# Reshaping a helical minibinder against ribosomal protein bL21

The starting design is a 73-residue minibinder with three helices, two of which lie against strands and loops of bL21, a protein of the bacterial large ribosomal subunit.

Target sequence: MFAVIEANGKQIRVQEGDVLRLDRVTGGADQEVVFDRVLFAHDGNDFLAGSPLVQNATVTARILRQAKGRKVMVFHYKPKKRIRKRYGHRQPVTELRIEKIALS

Starting binder: PFTIEYILKFIRGMIRILQYLKENGIELNEEFMEIIREFLNIAKDRFEDVENREEIEREIDELEDEIDEIFDD

The binder's first helix runs along the target's Phe47 to Pro52, and the following loop hydrogen-bonds to the target's Gln11. The second helix rests on the target's Val4, Phe40 and Phe47.

All structures and binding effects here are computed predictions, not measurements. Each variant swaps binder residues in the parent, the best design so far, and is compared with it.

## Tyrosine 6 to histidine, phenylalanine 32 to tryptophan

What comes of exchanging two aromatic rings? The variant is predicted to bind much more weakly and is dropped. In the parent, Tyr6 lies against the target's Asp46 and Phe47 and hydrogen-bonds to the latter's backbone, while Phe32 meets the target's Val4, Gln11 and Phe40. Histidine may fall short and tryptophan may crowd, but the variant has no reliable pose to show either.

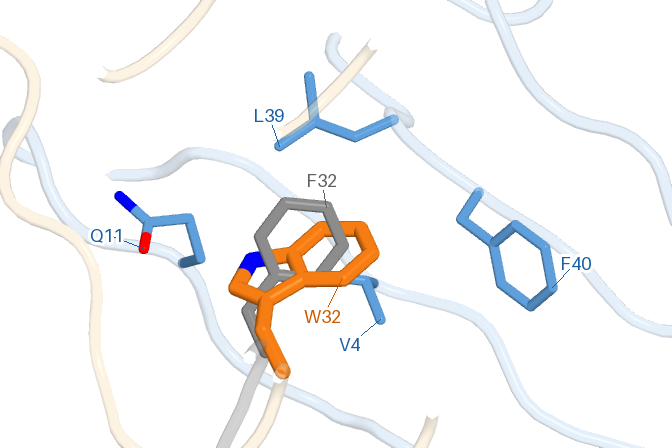
Phenylalanine 32 to tryptophan near target Val4, Gln11 and Phe40, with the old side chain gray, the new orange and target residues blue. In every panel, a dashed line is a polar contact in that particular model; the text counts only contacts that most of the models share.

## Glutamate 27 to glutamine

Does this loop's charge matter? Predicted binding is about the same, so the parent stays. Both residues hydrogen-bond to the target's Gln11 through their own backbone, which probably leaves the side chain free to vary.

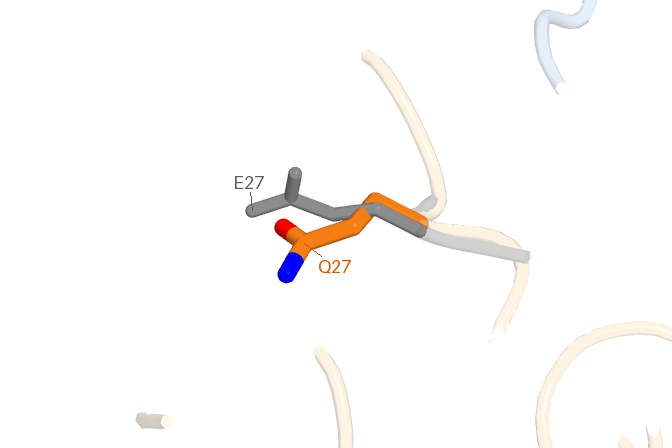
Glutamate 27 to glutamine, with no target residue close enough to draw.

## Isoleucine 35 to leucine

What does moving a branch in the second helix do? It is expected neither to help nor to hurt, and Ile35 stays. Leucine keeps the contact with the target's Phe40 and adds the target's Phe2, but the binder's Phe32 loses touch with Phe40. The gain and loss may cancel.

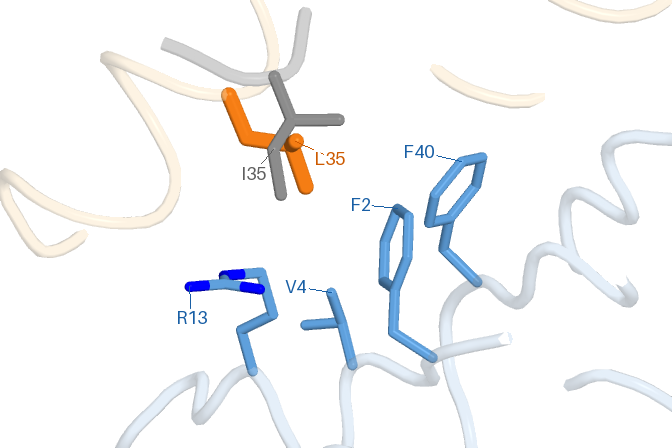
Isoleucine 35 to leucine among target Phe2, Val4, Arg13 and Phe40.

## Phenylalanine 10 to glycine, asparagine 29 to tyrosine

And removing one ring while adding another? This variant is predicted to bind worse and is set aside. The parent's Phe10 touches the target's Phe40, Phe47 and Ala49, and Asn29 hydrogen-bonds with the target's Gln11. Glycine could loosen the helix, or tyrosine could disrupt the loop, but the new pose is too uncertain to say.

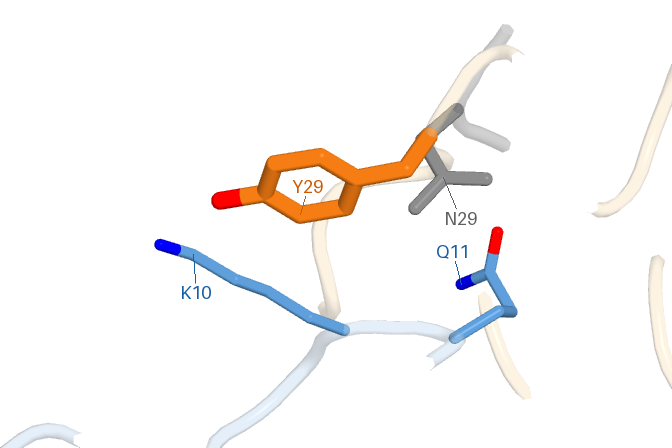
Asparagine 29 to tyrosine beside target Lys10 and Gln11, with the variant laid onto the parent's pose.

## Phenylalanine 10 to glutamine

How does an amide fare here? It is predicted to bind more tightly, and becomes the parent. Gln10 trades the ring's packing for a hydrogen bond to the backbone of the target's Ala49. The binder's Ile17 now reaches Ala49 too, and Ile35 reaches the target's Phe2. Satisfying an exposed backbone group, with a slight resettling of the helices, seems worth more than the ring.

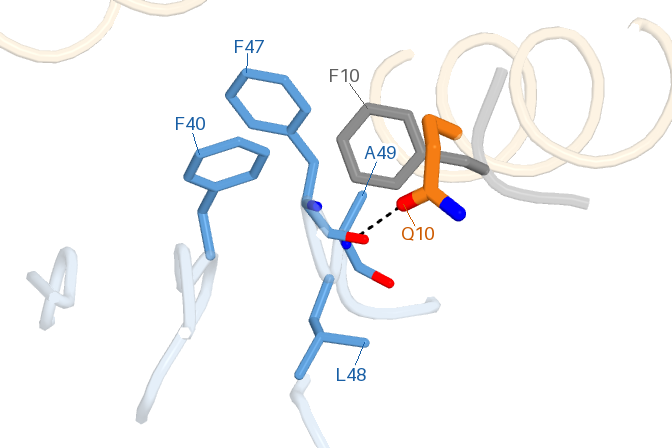
Phenylalanine 10 to glutamine near target Phe40, Phe47 and Ala49.

## Phenylalanine 2 to methionine, isoleucine 26 to lysine

What about flexible side chains at these loop positions? The pair is expected to hurt badly and is discarded. The binder's Phe2 only grazed the target's Asn45 and Phe47, whereas Ile26 sat against the target's Glu6 and Gly9. That makes lysine the likelier cause, though no dependable pose emerges to check.

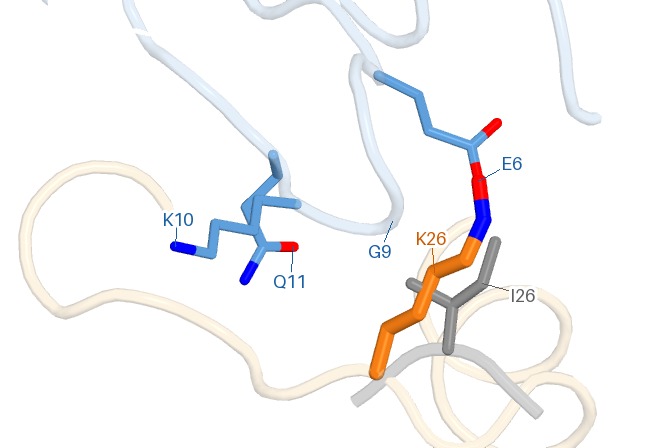
Isoleucine 26 to lysine near target Glu6, Gly9, Lys10 and Gln11.

## Glutamate 31 to asparagine, phenylalanine 32 to histidine

How do two neighboring swaps in the second helix fare? Predicted binding is far weaker, so neither is kept. Glu31 hydrogen-bonded to the backbone of the target's Arg13, which shorter asparagine may not reach. Histidine also brings polarity to the largely hydrophobic site of Phe32. With no trustworthy pose, both explanations remain guesses.

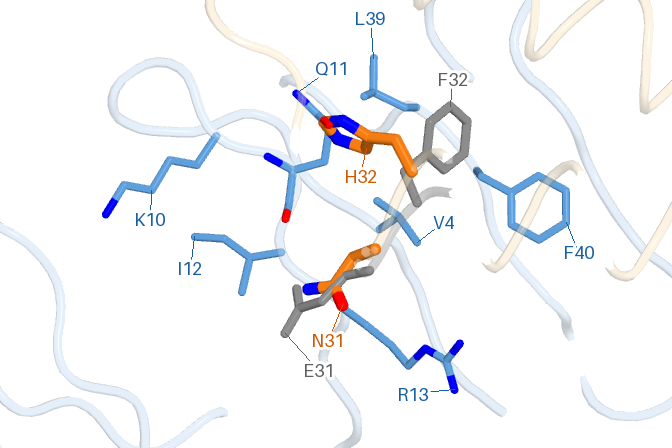
Glutamate 31 to asparagine and phenylalanine 32 to histidine near target Val4, Gln11, Arg13 and Phe40, with the variant laid onto the parent's pose.

## Glutamate 30 to aspartate

Does shortening this acid matter? The prediction hardly moves, and the parent stands. Neither side chain makes lasting contact with the target from this spot in the second helix, and the charge is unchanged.

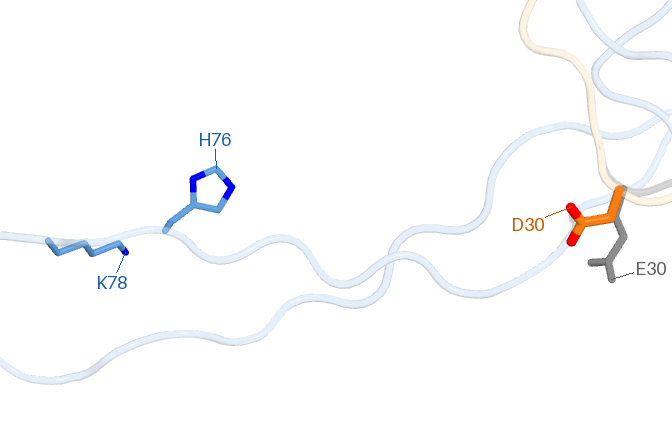
Glutamate 30 to aspartate, shown with target His76 and Lys78.

## Asparagine 29 to glutamine, phenylalanine 32 to histidine

What if histidine comes with a longer amide instead? This variant is also predicted to bind much worse, lacks a convincing pose and is dropped. An extra carbon could misalign the hydrogen bonds Asn29 made with the target's Gln11. Histidine at 32 is the recurring suspect, though it has not been tried alone.

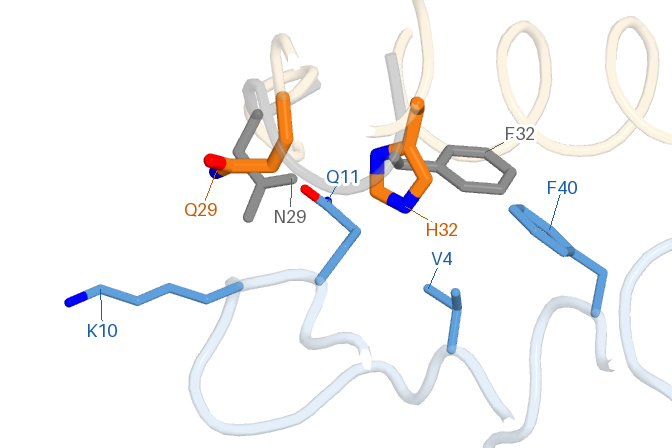
Asparagine 29 to glutamine and phenylalanine 32 to histidine near target Val4, Gln11 and Phe40.

## Glycine 13 to asparagine, methionine 14 to isoleucine

What happens in the middle of the first helix? These swaps are expected to help, and both are carried forward. Gly13 only brushed the target's Ala49, Gly50 and Ser51. Asn13 fits against that stretch and hydrogen-bonds to the Ala49 backbone. Ile14 touches the target's Phe40 as methionine did, while the binder's Phe32 gains the target's Leu39 and Phe39 gains its Phe40. Filling the gap with a polar group is an appealing explanation, but the swaps share the credit.

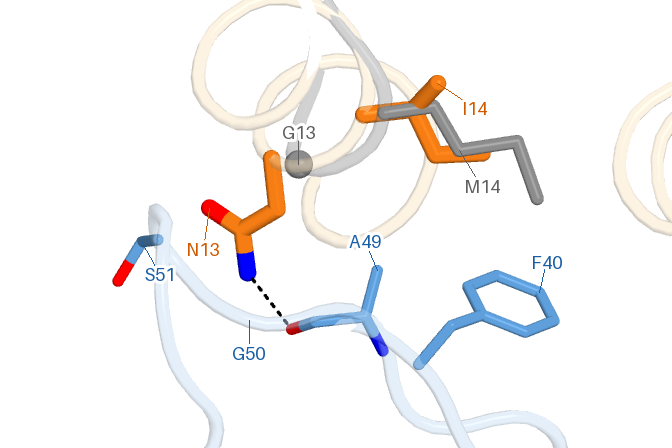
Glycine 13 to asparagine and methionine 14 to isoleucine beside target Phe40, Ala49, Gly50 and Ser51.

## Isoleucine 17 to glycine, phenylalanine 39 to isoleucine

What does trimming both helices do? The variant is predicted to bind far more weakly and is not kept. Ile17 nestled against the target's Leu39, Ala49, Gly50 and Pro52, while glycine scarcely reaches Gly50 and Pro52. Ile39 still touches the target's Phe40 and Phe47. Elsewhere, the binder's Tyr6 and Ile14 lose packing and Tyr20 loses its hydrogen bond to the target's Glu6, suggesting that lost bulk unsettles the whole face.

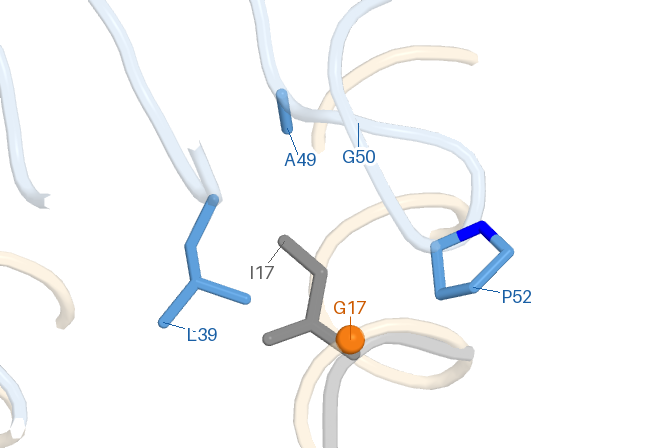
Isoleucine 17 to glycine near target Leu39, Ala49, Gly50 and Pro52.

## Asparagine 29 to serine

How does a smaller polar residue fare in the loop? Binding is predicted to stay about level, and Asn29 remains. Serine gives up packing against the target's Gln11 but still hydrogen-bonds to it through both backbone and side chain, which appears to be enough.

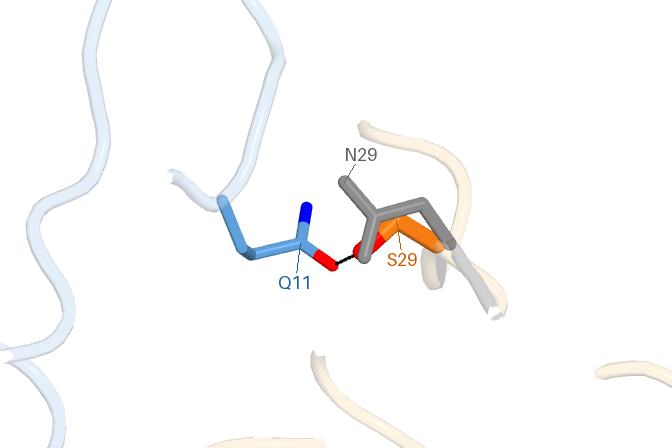
Asparagine 29 to serine beside target Gln11.

## Tyrosine 6 to isoleucine, phenylalanine 32 to tyrosine

What if one position loses a hydroxyl and another gains one? This is expected to hurt greatly, so the parent stays. Isoleucine's side chain cannot supply Tyr6's hydrogen bond to the target's Phe47 backbone, and Tyr32 could bury a hydroxyl among the target's Val4, Leu39 and Phe40. No reliable pose settles the matter.

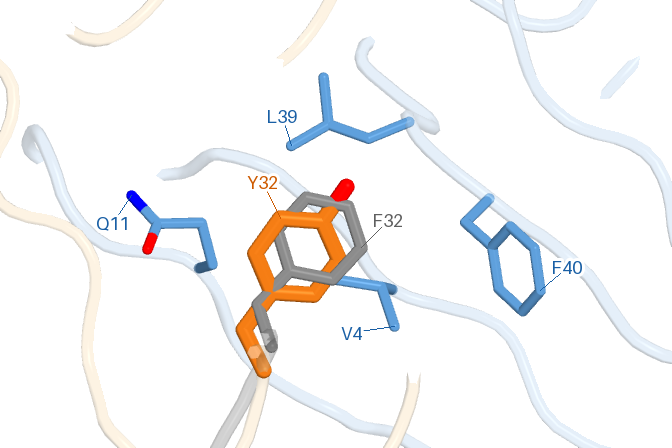
Phenylalanine 32 to tyrosine among target Val4, Gln11, Leu39 and Phe40.

## Proline 1 to serine, phenylalanine 2 to methionine

Does the binder's N-terminus matter? This variant is predicted to bind better and takes over as parent. Serine, like proline, only skims the target's Asp46, but Met2 settles against it where phenylalanine made glancing contact. A more flexible tip may fit more easily. The result also casts suspicion on Lys26 in the earlier pairing with Met2.

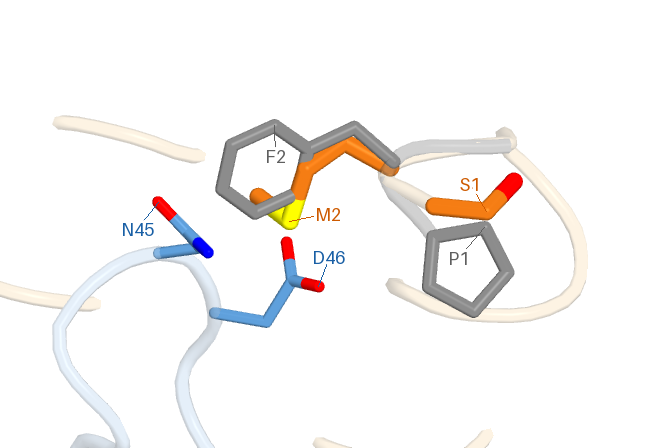
Proline 1 to serine and phenylalanine 2 to methionine near target Asn45 and Asp46.

## Isoleucine 7 to methionine, asparagine 52 to methionine

What about methionines in the first and third helices? Together they are predicted to tighten binding, and both are adopted. Neither position steadily touches the target before or after, so contacts do not explain the gain. An effect on the binder's own fold is possible.

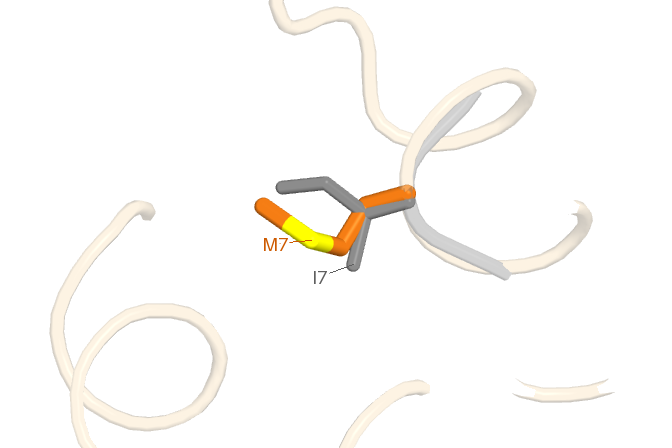
Isoleucine 7 to methionine, with no target residue close enough to draw.

## Isoleucine 26 to lysine, phenylalanine 39 to valine

How does lysine fare alongside a smaller hydrophobic residue? The variant is predicted to bind much worse and is discarded. Lys26 keeps isoleucine's packing and forms a salt bridge with the target's Glu6, but approaches its positively charged Arg37. Val39 retains the target's Phe40 and Phe47. The binder's Tyr20 gains packing on Glu6, yet Tyr6, Ile14 and Phe32 each lose some. Repulsion, lost bulk or both may outweigh the salt bridge.

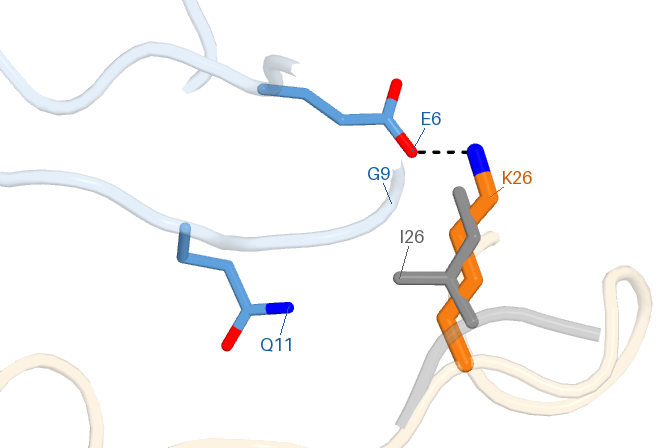
Isoleucine 26 to lysine beside target Glu6, Gly9 and Gln11.

## Methionine 33 to alanine, leucine 63 to isoleucine

What do these swaps in the second and third helices do? They are expected to hurt and are left behind. Neither position holds a target contact in either design, but the binder's Ile14 slips off the target's Phe40. Altered packing within the bundle may be reaching the interface.

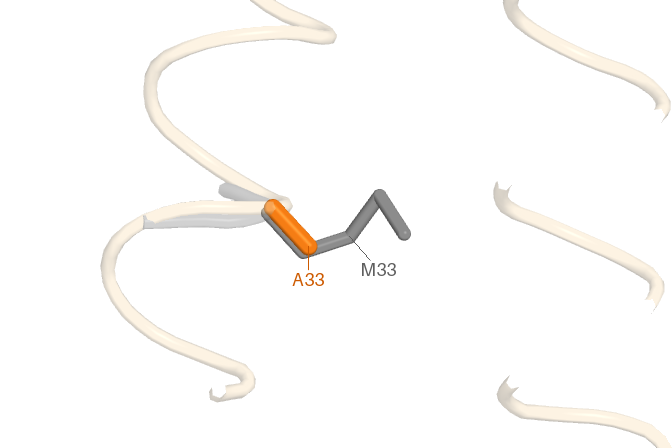
Methionine 33 to alanine, with no target residue close enough to draw.

## Aspartate 49 to tyrosine, isoleucine 56 to phenylalanine

And new rings in the third helix and the loop before it? Predicted binding is weaker, so the parent stays. Old and new residues alike make no lasting target contact, leaving the loss unexplained.

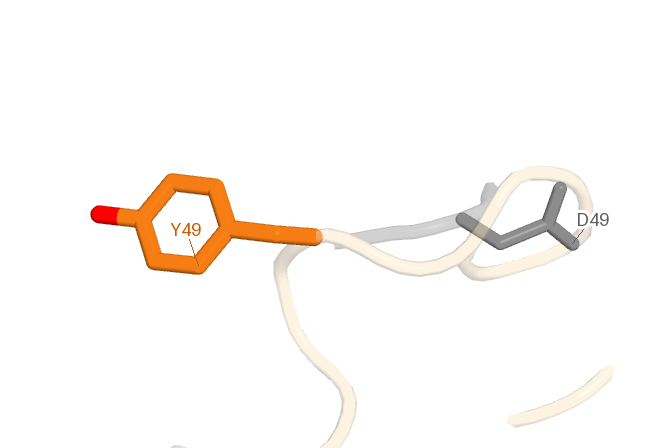
Aspartate 49 to tyrosine, with the parent laid onto the variant's pose and no target residue close enough to draw.

## The best design

The best design carries Ser1, Met2, Met7, Gln10, Asn13, Ile14 and Met52. It is predicted to bind much more tightly than the start, with a confidently modelled interface.

Final binder: SMTIEYMLKQIRNIIRILQYLKENGIELNEEFMEIIREFLNIAKDRFEDVEMREEIEREIDELEDEIDEIFDD

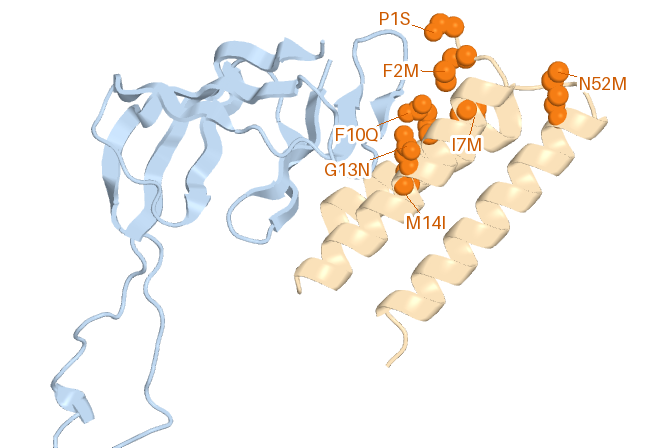
The final complex, with the target pale blue, the binder pale orange and side chains that differ from the start as orange spheres.

## What this target wants

The predictions favor hydrogen bonds to the target's exposed backbone: the binder's Tyr6 to Phe47, Glu31 to Arg13, and the amides Gln10 and Asn13 to Ala49. Only Gln10 shows a gain in isolation. Beside the target's Gln11, a small polar residue, asparagine or serine, suits binder position 29, while position 27 works through its backbone.

They also favor well-fitted hydrophobic side chains. The binder's Ile17 and Tyr20 cover the target's Leu39 and Pro52, while Ile14, Phe32, Ile35 and Phe39 surround its Phe40. Leucine serves equally at 35, and a flexible methionine appears to suit position 2.

The predictions argue against replacing the binder's Tyr6 or Phe32, shrinking Ile17 or Phe39, and putting lysine at 26 near the target's Arg37, although each warning comes from paired swaps. Positions away from the interface deserve care too, since swaps there move predicted binding in both directions.